Fitting an antibody to a bacterial ferredoxin domain

An aspartate sits where a loop runs into a helix on our target, a bacterial (2Fe-2S) ferredoxin domain-containing protein. Its carboxylate can accept hydrogen bonds or pair with a positive charge, and acidic and basic side chains surround it. A script mutated an antibody Fv facing this site, each round starting from the best design so far, the parent. Every structure and outcome here was computed, and none was measured.

Target sequence: MGLGQARRHVLLCTHGDCAPREDAEAAWKQLKRRLRELGLAESGGVLRTRVDCLRICREGPVMVVYPDGVWYRNASGDNLERIIQEHLIGGRAVDELRFAEHPLPPGDG

Starting Fv: VH: EVQLQQSGAELVKPGASVKLSCTASGFTFTRYPFHWVKQRPEQGLEWIGRIYPKDGYTRYDPKFQGKATITADTSSNSAYLQVSSLTSEDTAVYYCARTNGNSNRMLYWGQGTSVTVSS VL: DIQMTQTTSSLSASLGDRVTISCRASQDVVEFLNWYQQKPDGTVKLLIYYGEYLASGVPSRFSGSGSGTDYSLTISNLEQEDVATYFCQQSFSTSLTFGGGTKLEIK

Folding the sequences together gives this model.
Amino acid sequence: MGLGQARRHVLLCTHGDCAPREDAEAAWKQLKRRLRELGLAESGGVLRTRVDCLRICREGPVMVVYPDGVWYRNASGDNLERIIQEHLIGGRAVDELRFAEHPLPPGDG
Amino acid sequence: EVQLQQSGAELVKPGASVKLSCTASGFTFTRYPFHWVKQRPEQGLEWIGRIYPKDGYTRYDPKFQGKATITADTSSNSAYLQVSSLTSEDTAVYYCARTNGNSNRMLYWGQGTSVTVSS
Amino acid sequence: DIQMTQTTSSLSASLGDRVTISCRASQDVVEFLNWYQQKPDGTVKLLIYYGEYLASGVPSRFSGSGSGTDYSLTISNLEQEDVATYFCQQSFSTSLTFGGGTKLEIK
């Protein structure tokens, strides 16, 4: 998938300060597997990036979805699946898990 | 110290309902999901479902949809399991358990509540 | 639903033995696999999570391994306190499932 075809970019923080490292690594494995199974990873327009730090440490793992700019806490297990189904597929943020929202400005064209 | 204190044994008649309690102490009740697990005599463990007490969000194993109802009361730090339309198949020990965050590994277990359905 | 199979329902061994308990998932669970110990009095304790990590306070003679659909719990230097039933549990799906259990006895 080329960068110009991406609809959303998901960044998942796996830093041990926000969640136990094992839980953060498991969340990353879950994200990878589920995006592939659902056809979102390649032609489905979702880029995923594992990051070491997003500088915002809350009840982790922390996940942010761009361009929407929705920041999620506890992005693992059931919560991660909810984010995938409701936000990445359904287009609606998961309000119960959102702790911040800072969308990027829309492009000029 | 994390503790999950379950209600006492129940002897109930077929067709009735039973409501079991699990009272939490030693941690912030609303920060963790609670699970209910069934174990029939000489059988394995069956996951019933879980609740996130902060917003009341629940998930159930499909086999327990319509049979079990999981609730939470933040004022009493308690999770509840209601099992309806009781039959002999509901005779079991019922455990509550708390995970470590959303990991779905059951780190803390209650002592179990025995339910006997007898005519 | 992901089905978890422990084909050995009962296992007898001697003190000091090394025993291995197997668990098979009906589909790849991506190491989302936990092991629990249930003592004869009914108390349940987490032993292993994510296939290989030891839970806090669990003796190092317990270890977990596996990937994909096939997982194992190994107990080295078997002790009397290890008399219990051992359950695997997958946590990859939103509907959690346990294996049928393997009862370990000392002969």

H: and L: mark the antibody's heavy and light chains, and target residues have no prefix. Numbering is sequential along each chain.

That aspartate, Asp78, initially met H:Arg50 and H:Tyr52 of CDR-H2. The light chain lay along the helical stretch from Glu22 to Arg33, while H:Arg105 of CDR-H3 paired with Asp23.

Round 1 tried H:Met106→Leu + L:Glu31→Asp + L:Phe92→Leu. The CDR-H3 methionine had no lasting target contact, the CDR-L1 glutamate formed a salt bridge with Lys29, and the CDR-L3 phenylalanine rested against Arg33. Once these mutations were introduced, the predicted interaction weakened sharply. No reliable pose emerged. The shorter aspartate may have reached Lys29 poorly, but the three effects could not be separated.

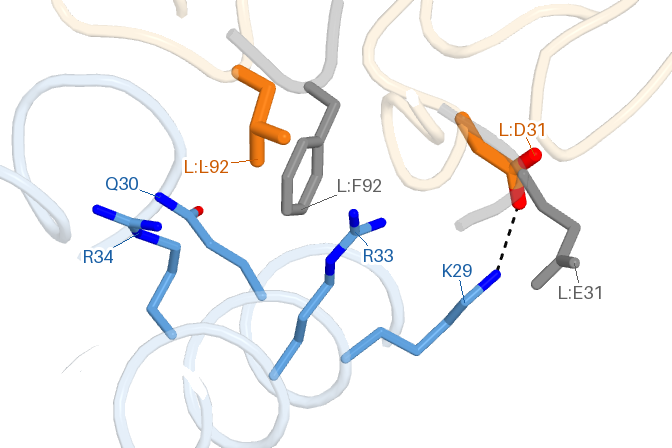
L:Phe92→Leu and L:Glu31→Asp near Lys29, Gln30, Arg33 and Arg34, with old side chains gray, new ones orange and target residues blue. The close-ups each come from a single predicted structure, whose polar contacts are dashed; the discussion ignores those that don't recur across predictions.

Round 2 made L:Tyr50→Arg in CDR-L2, where the tyrosine lay across Glu22, Asp23 and Ala26 and hydrogen-bonded to Asp23. The model's output was severely impaired binding, with no dependable placement of the antibody. Arginine looks like a natural partner for an acidic patch, but charge apparently could not replace a flat ring covering the helix and presenting a hydroxyl.

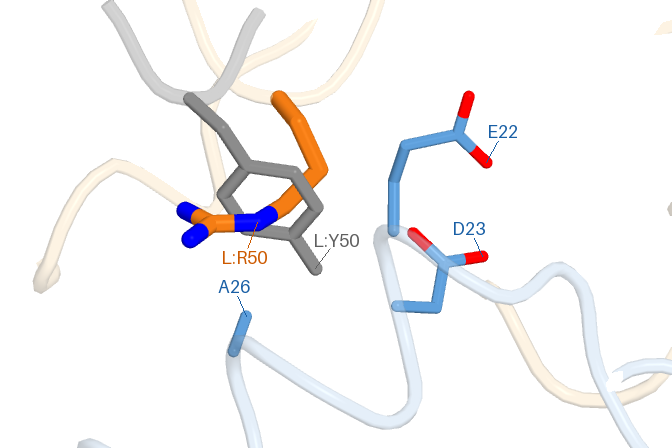
L:Tyr50→Arg beside Glu22, Asp23 and Ala26.

Round 3 combined H:Asn102→Ser + H:Ser103→Asn + L:Ser93→Leu. In CDR-H3, the asparagine grazed Asn74, Ser76, Gly77 and Asn79, and the serine grazed Asp23; the CDR-L3 serine had no regular partner. As far as predicted binding went, the combination was highly beneficial, and it became the parent.

H:Ser102 nestled against Asp78 and Asn79, hydrogen-bonding to Asn79 and the backbones of Ser76 and Asp78. H:Asn103 made no lasting contact, and L:Leu93 brushed Arg34. Elsewhere, H:Asn104 gained a hydrogen bond to Asp78 and H:Lys54 a salt bridge with Glu96. The smaller serine may have let the loop settle closer, though no mutation was tested alone.

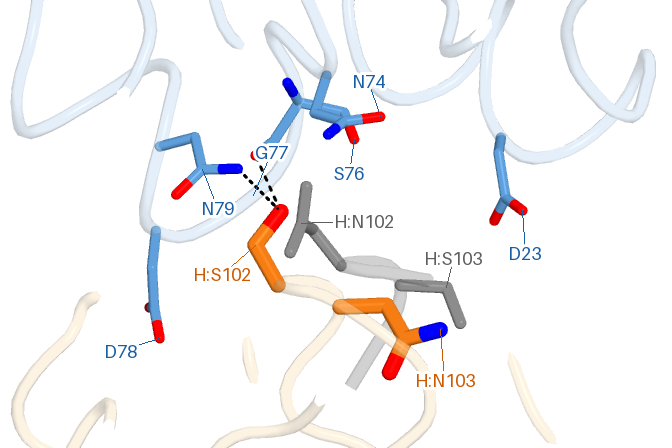
H:Asn102→Ser and H:Ser103→Asn with Asp23, Ser76, Asp78 and Asn79.

Round 4 tested H:Asn104→Leu + L:Glu31→Ala + L:Thr94→Ser. These positions supplied, respectively, the hydrogen bond to Asp78, the bridge to Lys29 and CDR-L3 packing against Glu81. The takeaway was that predicted binding deteriorated badly. The pose was uncertain, but neither leucine nor alanine has a polar side chain, so lost polar pairing was a plausible cause.

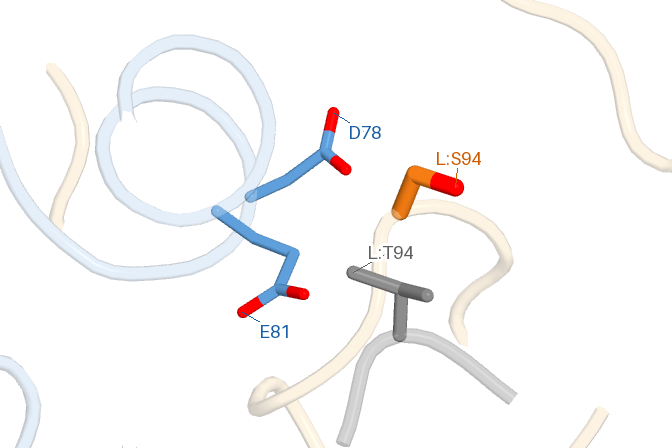
L:Thr94→Ser near Asp78 and Glu81.

Round 5 made L:Ser95→Pro at a CDR-L3 position with no persistent target contact. When binding was modelled, the result was a gain over the parent, and the mutation was kept. Proline had no steady partner either, but the pose shifted. H:Tyr52 left Asp78 to hydrogen-bond with Asn79, H:Arg50 lost its packing against Asp78, and salt bridges formed from H:Lys54 to Glu59 and H:Asp55 to Arg73. Proline restricts the backbone, so it may have acted through loop shape.

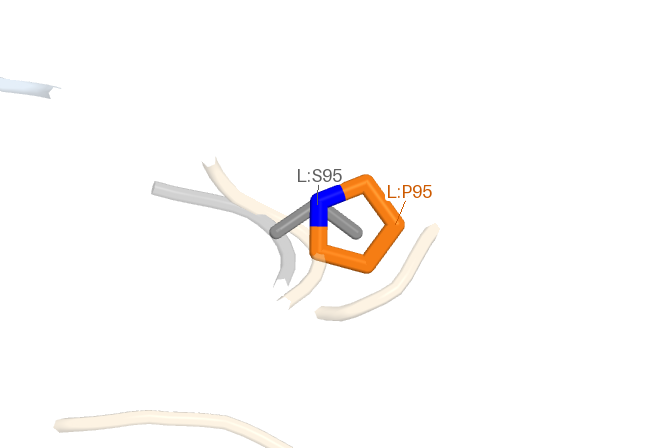
L:Ser95→Pro, with the old binder laid onto the new pose and no target residue close enough to draw.

Round 6 paired H:Asn100→Arg + L:Phe92→Leu. The CDR-H3 asparagine had no regular partner, while the phenylalanine by now touched Gln30 and Arg34 and shared a backbone hydrogen bond with Asp78. With the pair introduced, the predicted interaction strengthened, giving a new parent.

L:Leu92 kept Gln30 and the backbone bond, and H:Arg100 made no lasting contact. H:Ser102 moved from Asn74 and Ser76 to Asp23, H:Asn103 bonded to Asp78, and L:Val30 settled against Lys29. The benefit may have been indirect and could not be assigned to either mutation.

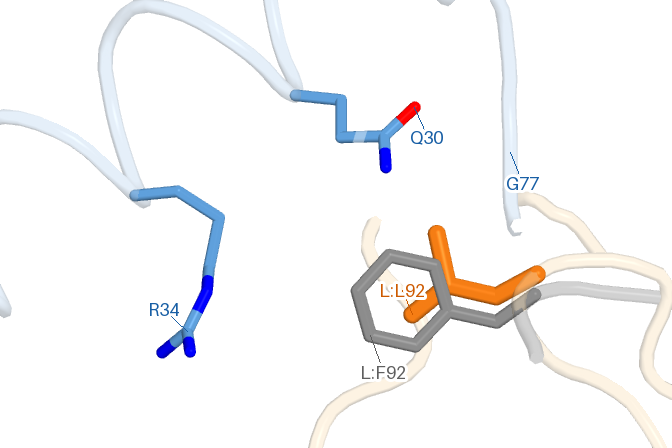
L:Phe92→Leu beside Gln30, Arg34 and Gly77.

Round 7 tried H:Lys54→Tyr + H:Asn104→Asp + L:Leu92→Ile. The lysine bridged to Glu59 while close to the like-charged Arg58, the asparagine bonded to Asp78, and the leucine touched Gln30 and the Asp78 backbone. The model reported impaired binding. Isoleucine preserved the leucine's contacts, but both new heavy-chain residues disengaged, and H:Asn103 lost Asp78. Removing a salt bridge and placing an acid near Asp78 seemed the likelier costs.

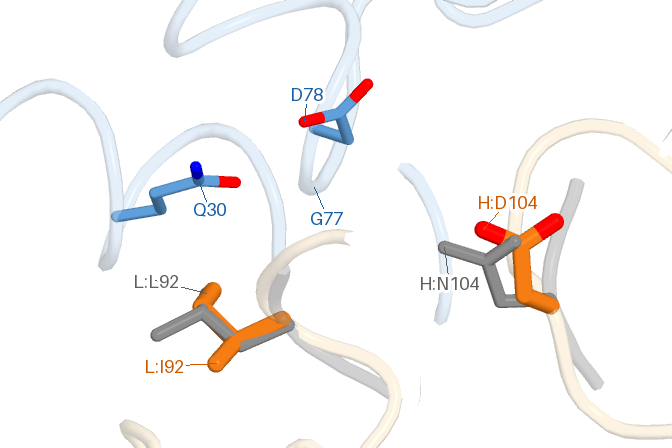
L:Leu92→Ile and H:Asn104→Asp with Gln30, Gly77 and Asp78.

Round 8 made H:Tyr57→Gly in CDR-H2, where the tyrosine hydrogen-bonded to Arg82 and leaned on Glu96 and Leu97. For predicted binding, this was detrimental. Glycine replaced none of those contacts, and H:Tyr52 also lost its bond to Asn79. The ring probably both covered the target surface and helped hold its own loop in place.

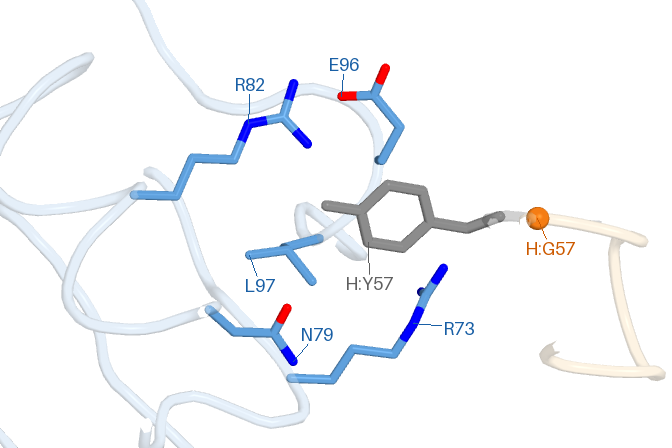
H:Tyr57→Gly near Asn79, Arg82, Glu96 and Leu97.

Round 9 tested H:Arg105→Lys + L:Val30→Asn. The arginine paired with Asp23, and the CDR-L1 valine sat against Lys29 and Arg33. The upshot was that modelled binding deteriorated. Lysine kept the salt bridge, but L:Asn30 touched only Arg33, and H:Asn103 switched from Asp78 to Asp23. Valine may better suit the hydrocarbon stems of those basic residues, or the lysine may have disturbed CDR-H3.

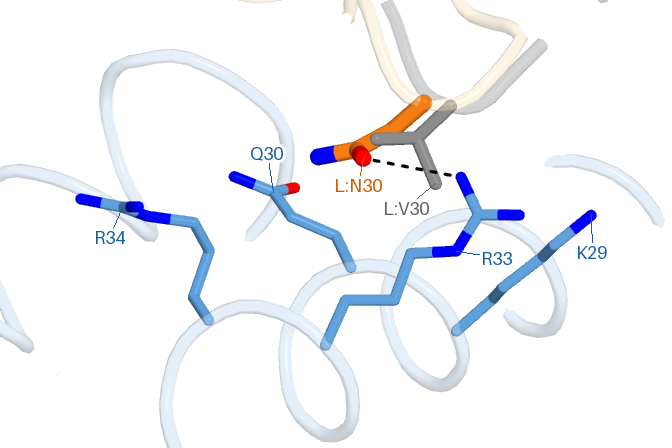
L:Val30→Asn beside Lys29, Gln30, Arg33 and Arg34.

Round 10 combined H:Arg31→Phe + L:Tyr49→Asn + L:Tyr50→Lys. The CDR-H1 arginine skimmed Glu59, framework residue L:Tyr49 rested on Glu22, and L:Tyr50 covered Glu22, Asp23 and Ala26. The computed result for binding was a large loss relative to the parent.

H:Phe31 found Arg58, but L:Asn49 scarcely reached Glu22. L:Lys50 touched Glu22 while approaching the positive Lys29, and L:Tyr53 lost its own contact with Glu22. Lost aromatic packing and charge repulsion probably both contributed.

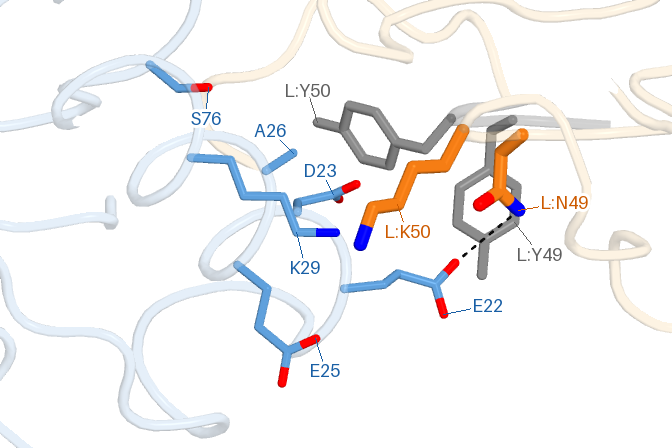
L:Tyr50→Lys and L:Tyr49→Asn with Glu22, Asp23, Ala26 and Lys29.

Round 11 tried H:Tyr52→Lys + H:Tyr57→Leu + L:Leu92→Arg. H:Tyr52 touched Asn74 and bonded to Asn79, H:Tyr57 met Arg82, Glu96 and Leu97, and the leucine lay against Gln30. Once these went in, the predicted interaction weakened greatly. There was no trustworthy pose to inspect, though losing both rings could have left CDR-H2 poorly supported.

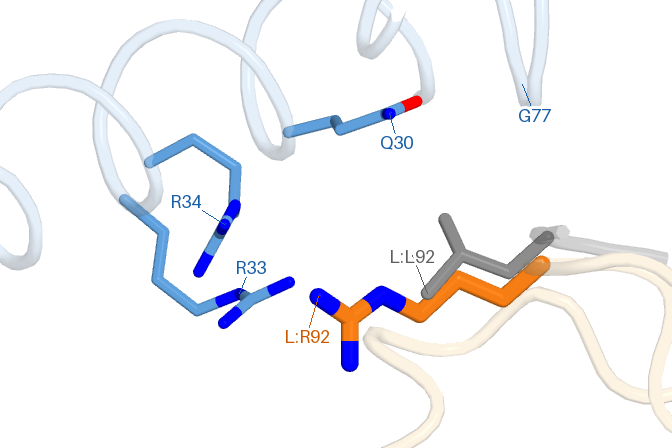
L:Leu92→Arg near Gln30, Arg33, Arg34 and Gly77.

Round 12 tested H:Asp55→Gln + L:Tyr50→Glu + L:Leu92→Arg, changing the partners of Arg73, the Glu22 and Asp23 patch, and Gln30. The model returned heavily impaired binding and no settled pose. Charge offered a possible explanation: glutamine gave up a salt bridge, glutamate would face acids, and arginine would sit near Arg33 and Arg34.

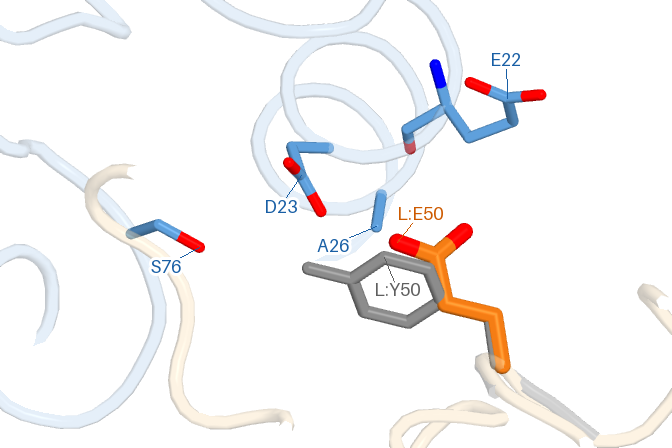
L:Tyr50→Glu, laid onto the parent's pose, with Glu22, Asp23, Ala26 and Ser76.

Round 13 paired H:Tyr57→Arg + L:Tyr49→Val. The first tyrosine contacted Arg82, Glu96 and Leu97, and the second Glu22. As far as modelled binding went, the pair was strongly detrimental. H:Arg57 still touched Glu96 but came near the positive Arg73, while L:Val49 lost hold of the target. Repulsion at one position and short reach at the other may have added up.

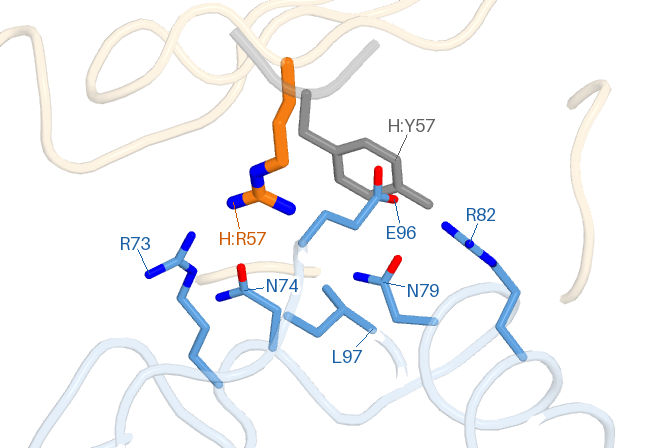
H:Tyr57→Arg among Arg73, Arg82, Glu96 and Leu97.

Round 14 made H:Tyr57→Gln + L:Tyr49→Ser + L:Tyr50→Glu, replacing the tyrosine at Arg82 and those over Glu22 and Asp23. The takeaway was a steep deterioration in predicted binding. The antibody could not be placed reliably. Polar side chains presumably could not stand in for broad rings, particularly with another acid facing the acidic patch.

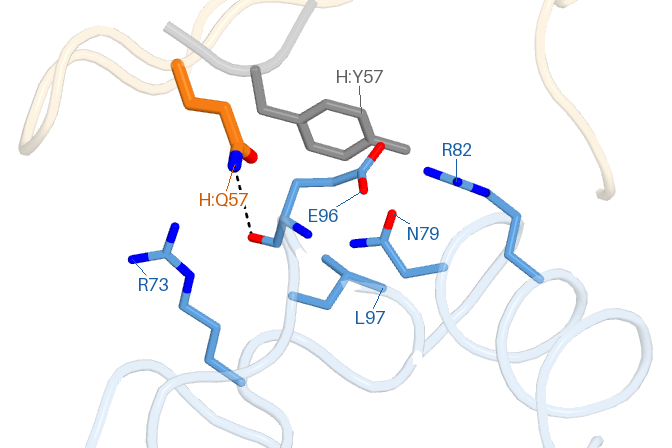
H:Tyr57→Gln near Arg73, Arg82, Glu96 and Leu97.

Round 15 combined H:Tyr57→Phe + L:Phe32→Ile + L:Tyr50→Lys. The tyrosines hydrogen-bonded to Arg82 and Asp23 respectively, and the CDR-L1 phenylalanine lay on Ala26 and Gln30. When binding was computed, the variant fell far below the parent, with its pose unresolved. Since the light chain lost rings too, this could not show whether the H:Tyr57 hydroxyl mattered by itself.

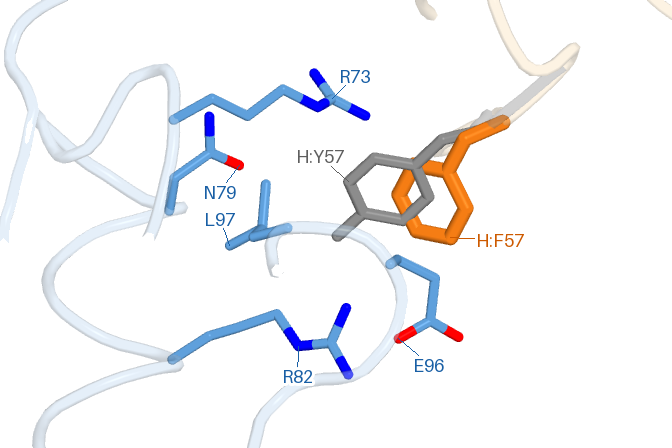
H:Tyr57→Phe, laid onto the parent's pose, with Arg82, Glu96 and Leu97.

Round 16 tried H:Arg50→Pro + H:Tyr52→Phe. The arginine formed a salt bridge with Asp78, and the tyrosine met Asn74 and Asn79. With both introduced, the predicted interaction became much weaker. Neither replacement held a contact, the pose shifted, and CDR-H2 lost its links to Glu59, Arg73 and Arg82 despite new light-chain contacts. The missing charge, the missing hydroxyl or a proline-distorted backbone could each have contributed.

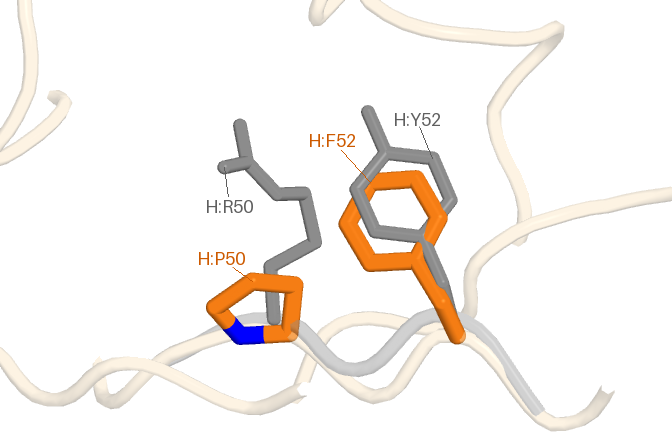
H:Tyr52→Phe and H:Arg50→Pro, with the old binder laid onto the new pose and no target residue near enough to draw.

Round 17 tested H:Tyr52→Thr + L:Glu31→Gly + L:Tyr49→Pro. H:Tyr52 engaged Asn74 and Asn79, the glutamate paired with Lys29, and L:Tyr49 rested on Glu22. The model's output was greatly impaired binding. All three smaller residues lost their partners, probably for lack of reach. New links from H:Arg50 to Asn79 and H:Arg105 to Glu22 apparently did not compensate.

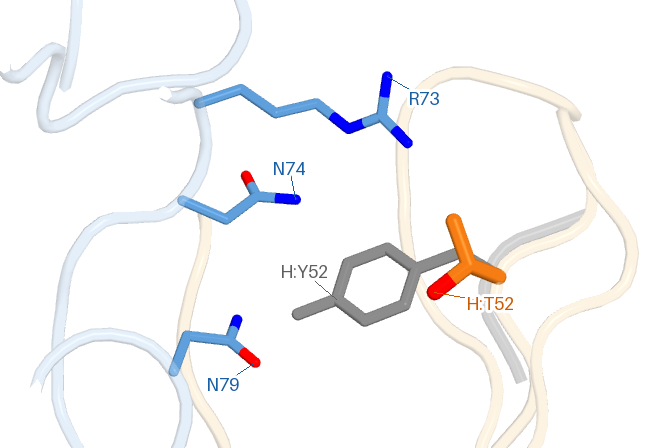
H:Tyr52→Thr beside Arg73, Asn74 and Asn79.

Round 18 paired H:Tyr57→Thr + L:Phe32→Tyr. The tyrosine spanned Arg82, Glu96 and Leu97, and the phenylalanine covered Ala26 and Gln30. For predicted binding, the pair was detrimental. L:Tyr32 kept the packing and added hydrogen bonds to Gln30 and the backbones of Ala26, Ala27 and Gly77, while H:Thr57 retained only Glu96. The lost ring may have outweighed those bonds, although burying a hydroxyl also carries a cost.

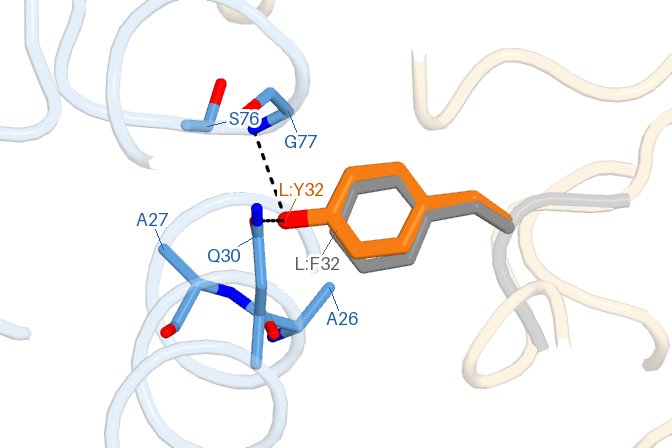
L:Phe32→Tyr with Ala26, Ala27, Gln30 and Gly77.

The best design overall came from round 6 and was predicted to bind far better than the start. It carried H:Asn100→Arg + H:Asn102→Ser + H:Ser103→Asn + L:Phe92→Leu + L:Ser93→Leu + L:Ser95→Pro, and its interface was modelled with confidence.

Final Fv: VH: EVQLQQSGAELVKPGASVKLSCTASGFTFTRYPFHWVKQRPEQGLEWIGRIYPKDGYTRYDPKFQGKATITADTSSNSAYLQVSSLTSEDTAVYYCARTRGSNNRMLYWGQGTSVTVSS VL: DIQMTQTTSSLSASLGDRVTISCRASQDVVEFLNWYQQKPDGTVKLLIYYGEYLASGVPSRFSGSGSGTDYSLTISNLEQEDVATYFCQQSLLTPLTFGGGTKLEIK

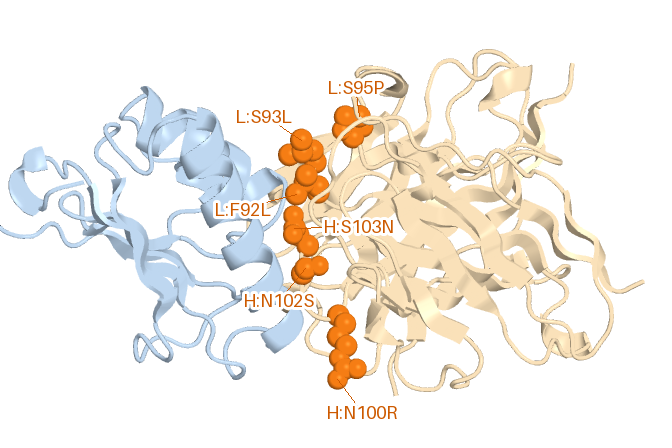
The whole final complex, with the target pale blue, the binder pale orange and side chains that differ from the start as orange spheres.

For this target, the predictions favored surrounding Asp78 with positive charges and hydrogen-bond donors: H:Arg50, H:Arg59, H:Asn103, H:Asn104 and the backbone of L:Leu92. They favored aromatic cover on either side, with L:Tyr49, L:Tyr50, L:Tyr53 and L:Phe32 along the Glu22 to Gln30 helix, and H:Tyr52 and H:Tyr57 at Asn79 and Arg82. Single mutations supported L:Tyr50 and H:Tyr57 most directly. Matched charges completed the interface, with H:Lys54 and H:Arg105 facing Glu59 and Asp23, and H:Asp55, L:Asp28 and L:Glu31 facing Arg73, Arg33 and Lys29.

The predicted gains came from adjusting CDR-H3 and CDR-L3, mostly at positions with little direct contact, and only L:Pro95 was isolated as a benefit. The predictions argued against trading the interface tyrosines for small or charged residues, giving up salt bridges, or placing like charges together. Even against an acidic patch, they preferred a well-seated tyrosine to a positive charge.